# Redesigning a minibinder against an archaeal DUF2240 protein

The target is an archaeal protein of the DUF2240 family, or possibly one domain of it.

Target sequence: MTSELEVALAQVFAKKGKGELAEKEFVFAASFDLRWFTPKEAQRLLDIGIESELLVLDGDKVKPTFDHRSVKAPSGYKPSPELLRSPTRPKGMFLKLVDKISAEKEVPAKKVISEVNTIQDRMGVETEVAVLIVARSYGIDVGKYLDEIEEGIATRYKKK

Starting binder sequence: SEEEERQDRVLHAAIRLFLEHLLDTFDDMIEEGLVADPDVDPMEVVRQRFLKSRKMRRFFEENRGMTGEEAHNFALRAAQGPEGLAQ

In silico complex, binder last:
């Protein structure tokens, strides 16, 4: 699966037609050539690429660490504004709730996961629904997680 | 279109009603000592209480054209993830 960060970075190199760019070339491509970002935001994208190990500095040149030429972008692609605000991979709802239960109720995470697996086995529901049941049984407010699951299920139904 | 938006709101409400039913029923089962009973199938309890609920039957019949059994099966498959929807 190709992340949006990989798509955005690949498009910058595709715009210049090069496999490596000077840092200033990268910033210029993402800002003035592509008109995605301000120069400051383009520098942020470069920093995120390096932090994520999708780009590497070799002397004064920046290179992708992945096969950027094989990455396809939709026609008219423009990156989401959120790309610059959340560069790391966020935890999924399952791990967020397991960690929340474990921290708030002082229960080992392994025990919480075991209880989720038991509920999933007994009731035949997906993992995220099972973790909601377990969280509620510990007395944790699951309202916003319900919103997230409802939206995900609805999206799956519309595709059918 | 307005009908597509209405159907979307109905779908979201259906999903939410079932998820809340599932959570509330499990809480009730805890209070009744039914979760700890190895002879009790929790999902059968959820199913039976769903089928007895006038609120659930009225919602699904009026908005989805489904009988109680059809409505429960529809909502359960949604809660089973992509594998449930493929059935």
């Amino acid at each position: 699966m190709t992340s949006e960060l990989e798509v955005a970075l690949a498009q910058v190199f595709a715009k210049k037609g090069k496999g490596e760019l000077a840092e200033k070339e990268f910033v210029f491509a993402a800002s003035f050539d592509l008109r995605w970002f301000t120069p400051k935001e383009a520098q942020r994208l470069l920093d995120i690429g390096i932090e994520s190990e999708l780009l590497v500095l070799d002397g004064d040149k920046v290179k992708p660490t992945f096969d950027h030429r094989s990455v396809k972008a939709p026609s008219g692609y423009k990156p989401s504004p959120e790309l610059l605000r959340s560069p790391t991979r966020p935890k999924g709802m399952f791990l967020k709730l397991v960690d929340k239960i474990s921290a708030e109720k002082e229960v080992p995470a392994k025990k919480v996961i075991s209880e989720v697996n038991t509920i999933q086995d007994r009731m035949g529901v997906e993992t995220e629904v099972a973790v909601l049941i377990v969280a509620r049984s510990y007395g944790i407010d699951v309202g916003k997680y319900l919103d997230e699951i409802e939206e995900g299920i609805a999206t799956r139904y519309k595709k059918k | 279109s307005e009908e597509e938006e209405r159907q979307d709101r109905v779908l979201h409400a259906a999903i939410r009603l079932f998820l809340e039913h599932l959570l509330d029923t499990f809480d009730d089962m805890i209070e009744e000592g039914l979760v700890a009973d190895p002879d009790v199938d929790p999902m059968e309890v959820v199913r039976q209480r769903f089928l007895k609920s006038r609120k659930m039957r009225r919602f699904f019949e009026e908005n989805r054209g489904m009988t109680g059994e059809e409505a429960h099966n529809f909502a359960l498959r949604a809660a089973q993830g992509p594998e449930g929807l493929a059935q």

The site is a mostly helical surface near the target's C-terminus, where nonpolar M123, V129, L132, I133 and L146 lie alongside R136, E150, R156 and Y157. The 87-residue binder lays its first helix across it, with further contacts from loops and helices 2, 4 and 5. Residue numbers above 87 always belong to the target.

All structures and binding effects here are computed, not measured. Each trial is compared with the best design so far, called the reference.

## D8->E

How does D8->E affect the favourability of binding? It is predicted to stay about the same. Either acid at this helix 1 position forms a salt bridge with target K158, and the longer glutamate's added packing brings no clear benefit. D8 stays.

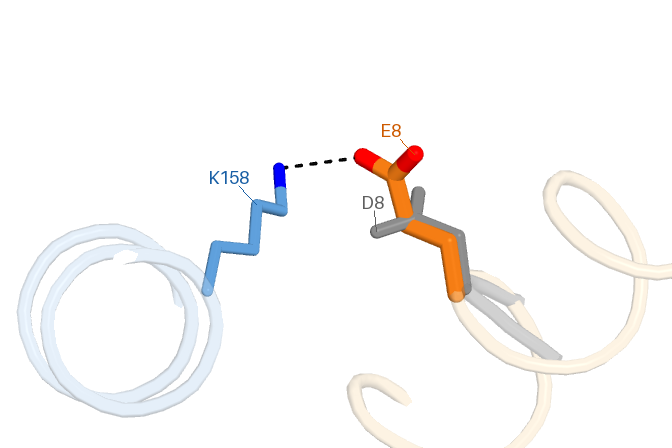
D8->E beside target K158, with the old side chain gray, the new one orange and the target's residues blue. Throughout, dashed lines are the polar contacts of just the one model drawn; the description keeps to bonds found in a majority of the models.

## L23->K/A79->R

Is binding lower or higher after L23->K/A79->R? Much lower, the prediction says. In helix 1, L23 nestles against target L132, I133, R136 and L146, whereas lysine only grazes the patch. In helix 4, R79 trades a backbone hydrogen bond with target E126 for one to G124. A charge on a greasy patch is a plausible cause, though neither change is tested alone. Both are dropped.

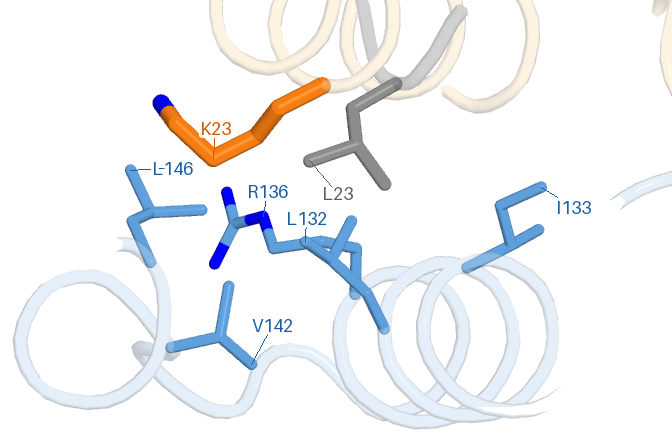
L23->K among target L132, I133, R136, V142 and L146.

## R16->N/A79->R

Does the R16->N/A79->R variant gain or lose affinity? It loses predicted affinity. R16 in helix 1 forms salt bridges with target D147 and E150, which the short, neutral asparagine hardly reaches. R79 also loses the bond to target E126 and finds no lasting partner. Either loss could matter, and the start remains the reference.

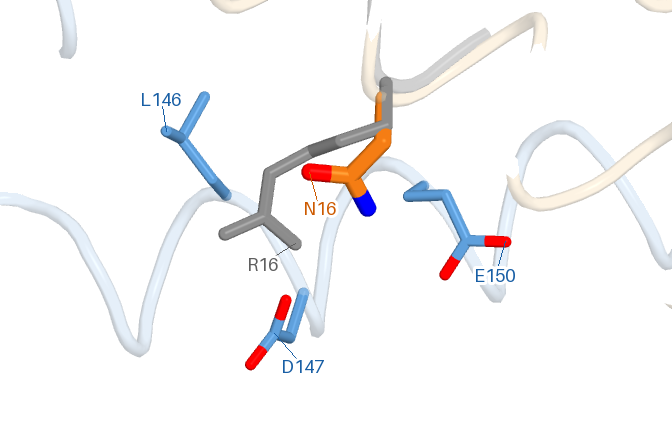
R16->N near target L146, D147 and E150.

## L23->M/P42->L

Should L23->M/P42->L be avoided? No, it boosts modelled binding. M23 keeps leucine's partners, and L42 in helix 2 rests on target R122 and M123 as proline did. Binder F26 gains contact with target S137, and binder D37 a backbone hydrogen bond to R122. The more flexible side chains may let the interface settle. Both changes enter the reference.

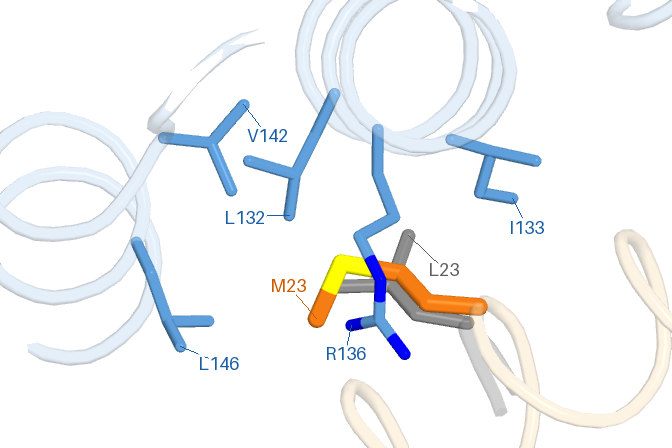
L23->M among target L132, I133, R136, V142 and L146.

## M23->A/A79->V

Before M23->A/A79->V goes on an order sheet, does it hurt binding? No, it is predicted to be essentially neutral. Alanine at 23 touches only target R136, while V79 keeps the backbone bond to target E126 and adds packing on V129. That gain may offset the loss. The reference stands.

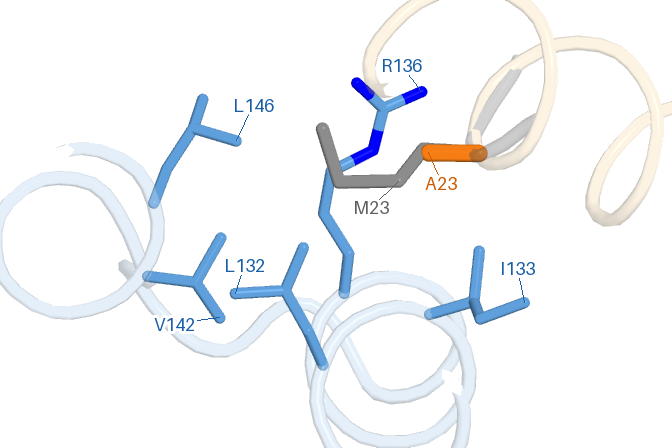
M23->A with target L132, I133, R136, V142 and L146.

## M23->S

What does M23->S do to the favourability of binding? It goes down in the prediction. Serine hydrogen-bonds to target R136 but gives up L132, I133 and L146. A polar bond apparently cannot repay that lost nonpolar packing, so M23 stays.

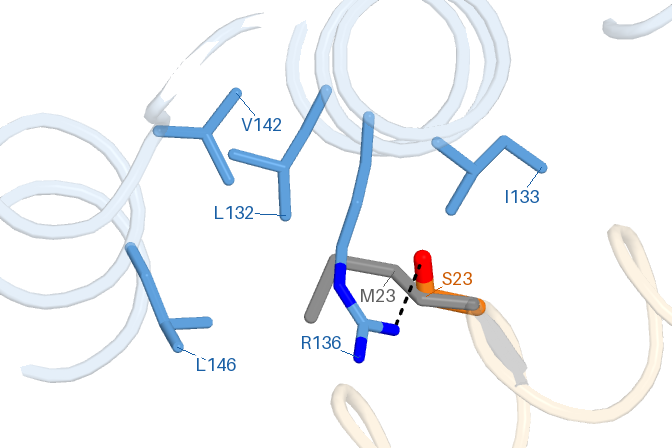
M23->S with target L132, I133, R136, V142 and L146.

## M23->R/A78->Q

Is binding lower or higher after M23->R/A78->Q? Far lower, as computed. R23 contacts only target R136, bringing like charges together, and binder D24 loses its salt bridge to that residue. In helix 4, Q78 leans on target Y157 but loses the backbone bond to R156. Repulsion and lost packing probably contribute. Neither change is kept.

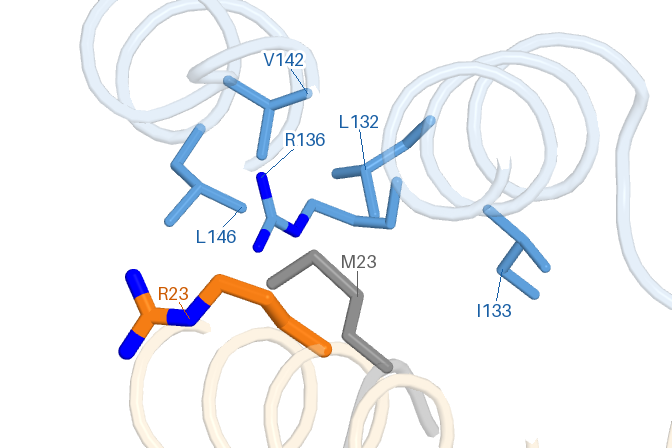
M23->R with target L132, I133, R136, V142 and L146.

## L19->P/E83->R

Does the L19->P/E83->R variant gain or lose affinity? It is predicted to lose a great deal. L19 sits mid-helix 1 against target V129 and L146, while E83 in helix 5 has no stable partner. The variant cannot be placed reliably, so its contacts are unknown, but proline may disrupt the main binding helix. Both changes are discarded.

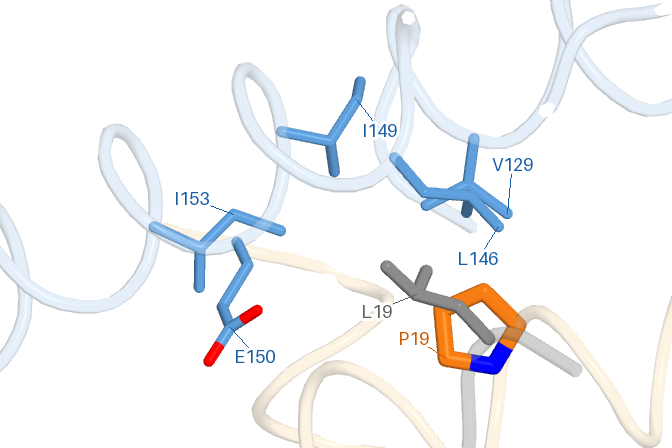
L19->P near target V129, L146, I149, E150 and I153.

## L19->F/L22->R

Should L19->F/L22->R be avoided? Yes, predicted binding drops sharply. L22 in helix 1 normally covers target I133. The new binding arrangement is uncertain, so we can only infer that added bulk and charge together suit this nonpolar surface poorly. Both leucines remain.

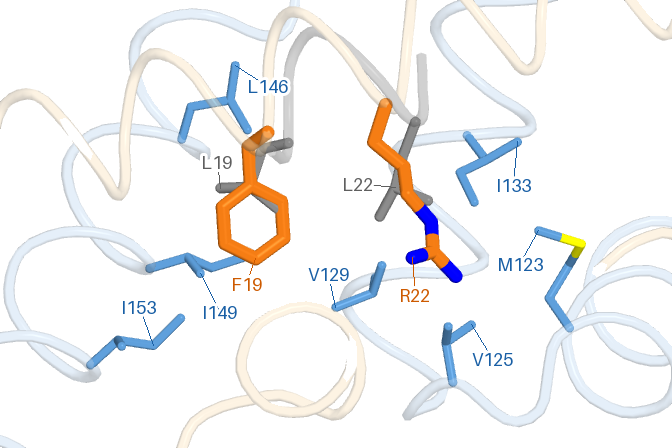
L19->F/L22->R near target M123, V129, I133 and L146.

## Q80->N

Before you order Q80->N, does it hurt binding? No, its computed effect is about neutral. Q80 in helix 4 only brushes the target's G124–E126 loop. Asparagine hydrogen-bonds to that loop's backbone, but binder A78 and A79 lose their own backbone bonds to the target. The trade appears even, and Q80 stays.

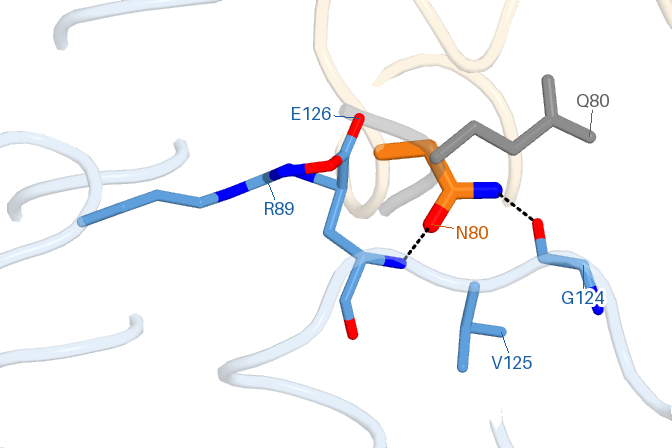
Q80->N beside target G124, V125 and E126.

## D27->L/A71->G

How does D27->L/A71->G affect the favourability of binding? It is predicted to go up. Position 27 in helix 1 exchanges a salt bridge with target R136 for packing on R136 and S137. Binder D24 still pairs with that charge, so covering the arginine's hydrocarbon stem may be worth more than another acid. Position 71 in helix 4 makes no steady target contact either way, leaving its role unexplained. Both changes carry forward.

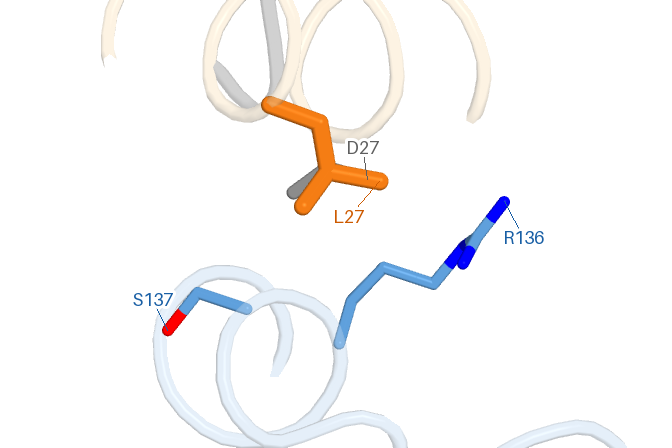
D27->L beside target R136 and S137.

## L19->F/A78->Q

Is binding lower or higher after L19->F/A78->Q? Lower, by prediction. F19 keeps leucine's partners and adds target I149, while Q78 reaches I153. However, binder M23 loses target L146, and binder L85 loses R156. The larger residues may displace their neighbours. The reference is unchanged.

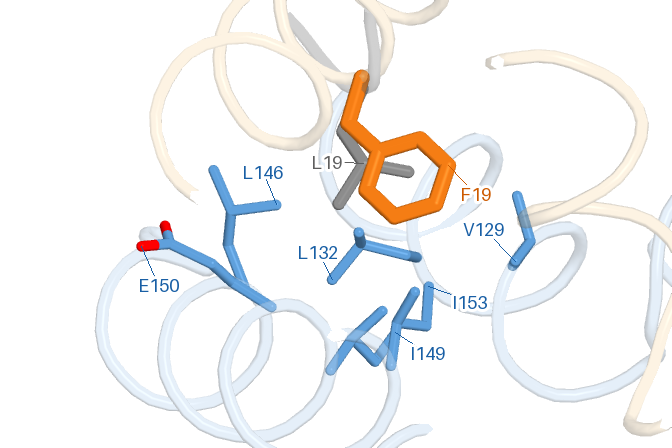
L19->F among target V129, L132, L146, I149 and I153.

## G81->W

Does the G81->W variant gain or lose affinity? It loses modelled affinity. This loop glycine skims target E126 and R156. Tryptophan lies against R156, but binder A78 loses its bond there and binder L85 leaves R156 and Y157. Its bulk, or the loss of glycine's flexibility, may shift helix 5. G81 stays.

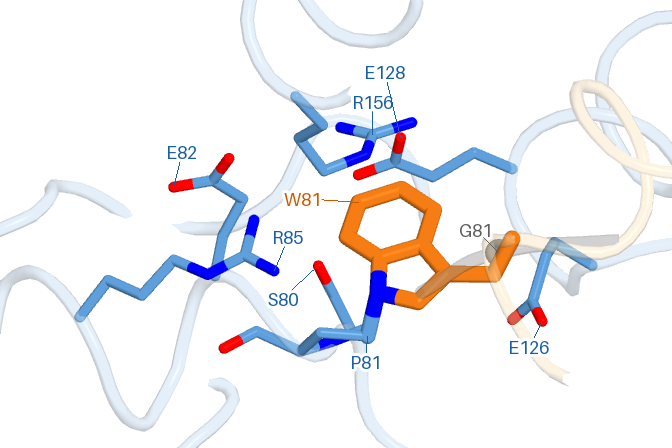
G81->W near target E126, E128 and R156, with the old binder laid onto the new pose.

## A78->L

Should A78->L be avoided? No, it strengthens predicted binding. Leucine preserves the backbone hydrogen bond to target R156 and reaches Y157. Nonpolar contact with that aromatic residue probably explains the gain, and L78 joins the reference.

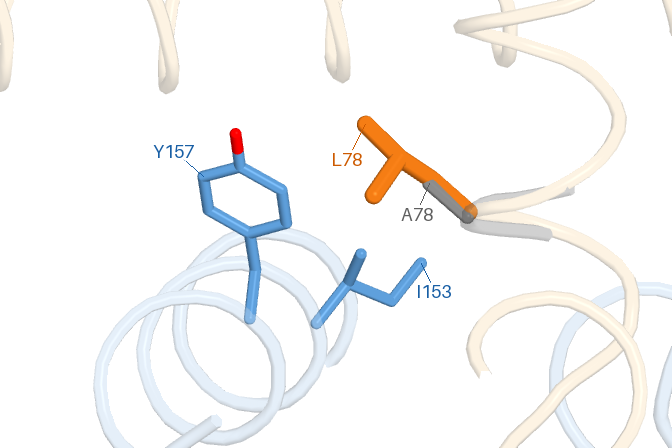
A78->L beside target I153 and Y157.

## M23->L/L78->A

Before M23->L/L78->A is ordered, does it hurt binding? Yes, predicted binding suffers badly. Alanine gives up target Y157, binder L19 loses L132, and binder L85 loses K160. L23 keeps methionine's partners, so its contacts do not reveal its share of the drop. Neither reversal is kept.

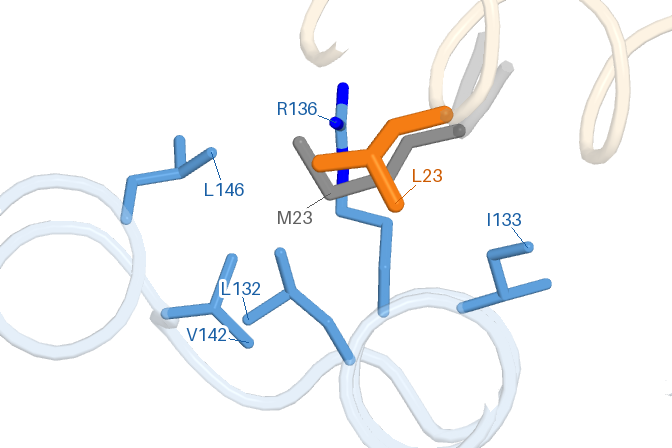
M23->L among target L132, I133, R136, V142 and L146.

## R16->L/L85->Y

How is the favourability of binding affected by R16->L/L85->Y? It is essentially unchanged in the prediction. L16 loses the salt bridges to target D147 and E150 but still lies against L146 and E150. Y85 in helix 5 keeps leucine's contacts with target R156, Y157 and K160. Packing may matter more than charge at 16, unless tyrosine masks a loss. The reference stands.

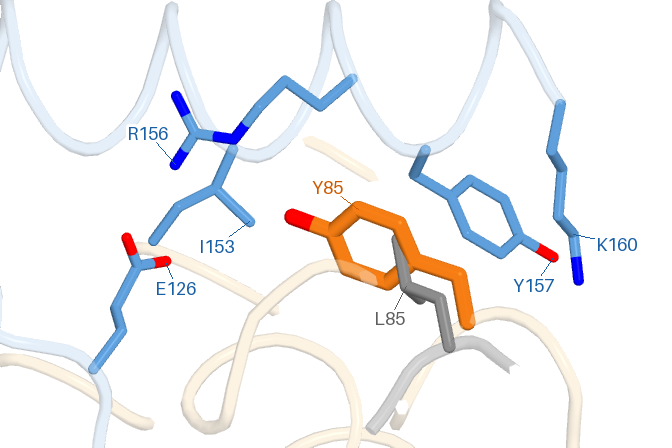
L85->Y near target R156, Y157 and K160.

## What this target wants

The best design carries L23->M/D27->L/P42->L/A71->G/A78->L and is predicted to bind far better than the start.

Final binder sequence: SEEEERQDRVLHAAIRLFLEHLMDTFLDMIEEGLVADPDVDLMEVVRQRFLKSRKMRRFFEENRGMTGEEGHNFALRLAQGPEGLAQ

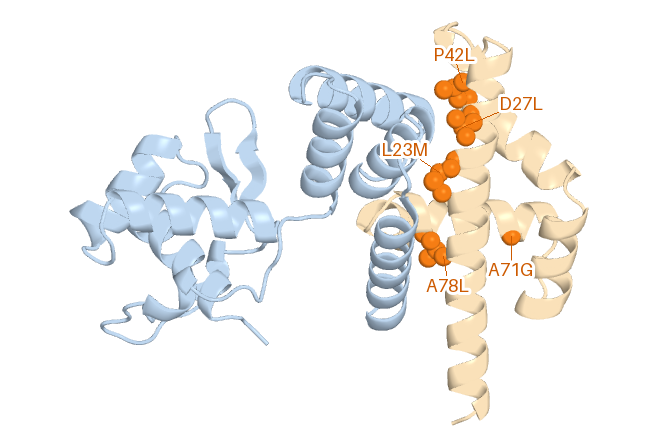
The final complex, with the target pale blue, the binder pale orange and side chains that differ from the start as orange spheres.

The predictions favor a nonpolar face on binder helix 1, with L19, L22, M23 and F26 covering the target's patch around V129, I133 and L146. Binder D24 and L27 meet target R136 through charge and packing, and L42 rests on R122 and M123. M23 with L42, and L27 with G71, are supported as pairs. Leucine at binder 78, against target Y157, helps on its own.

There is more freedom at the edges: either acid serves at binder 8, either amide at 80, and leucine at 16 is tolerated alongside tyrosine at 85. The predictions disfavor serine at 23 and tryptophan at 81. On the weaker evidence of paired changes, they also disfavor positive charge at 22, 23 or 79, asparagine at 16, proline or phenylalanine at 19, and glutamine at 78.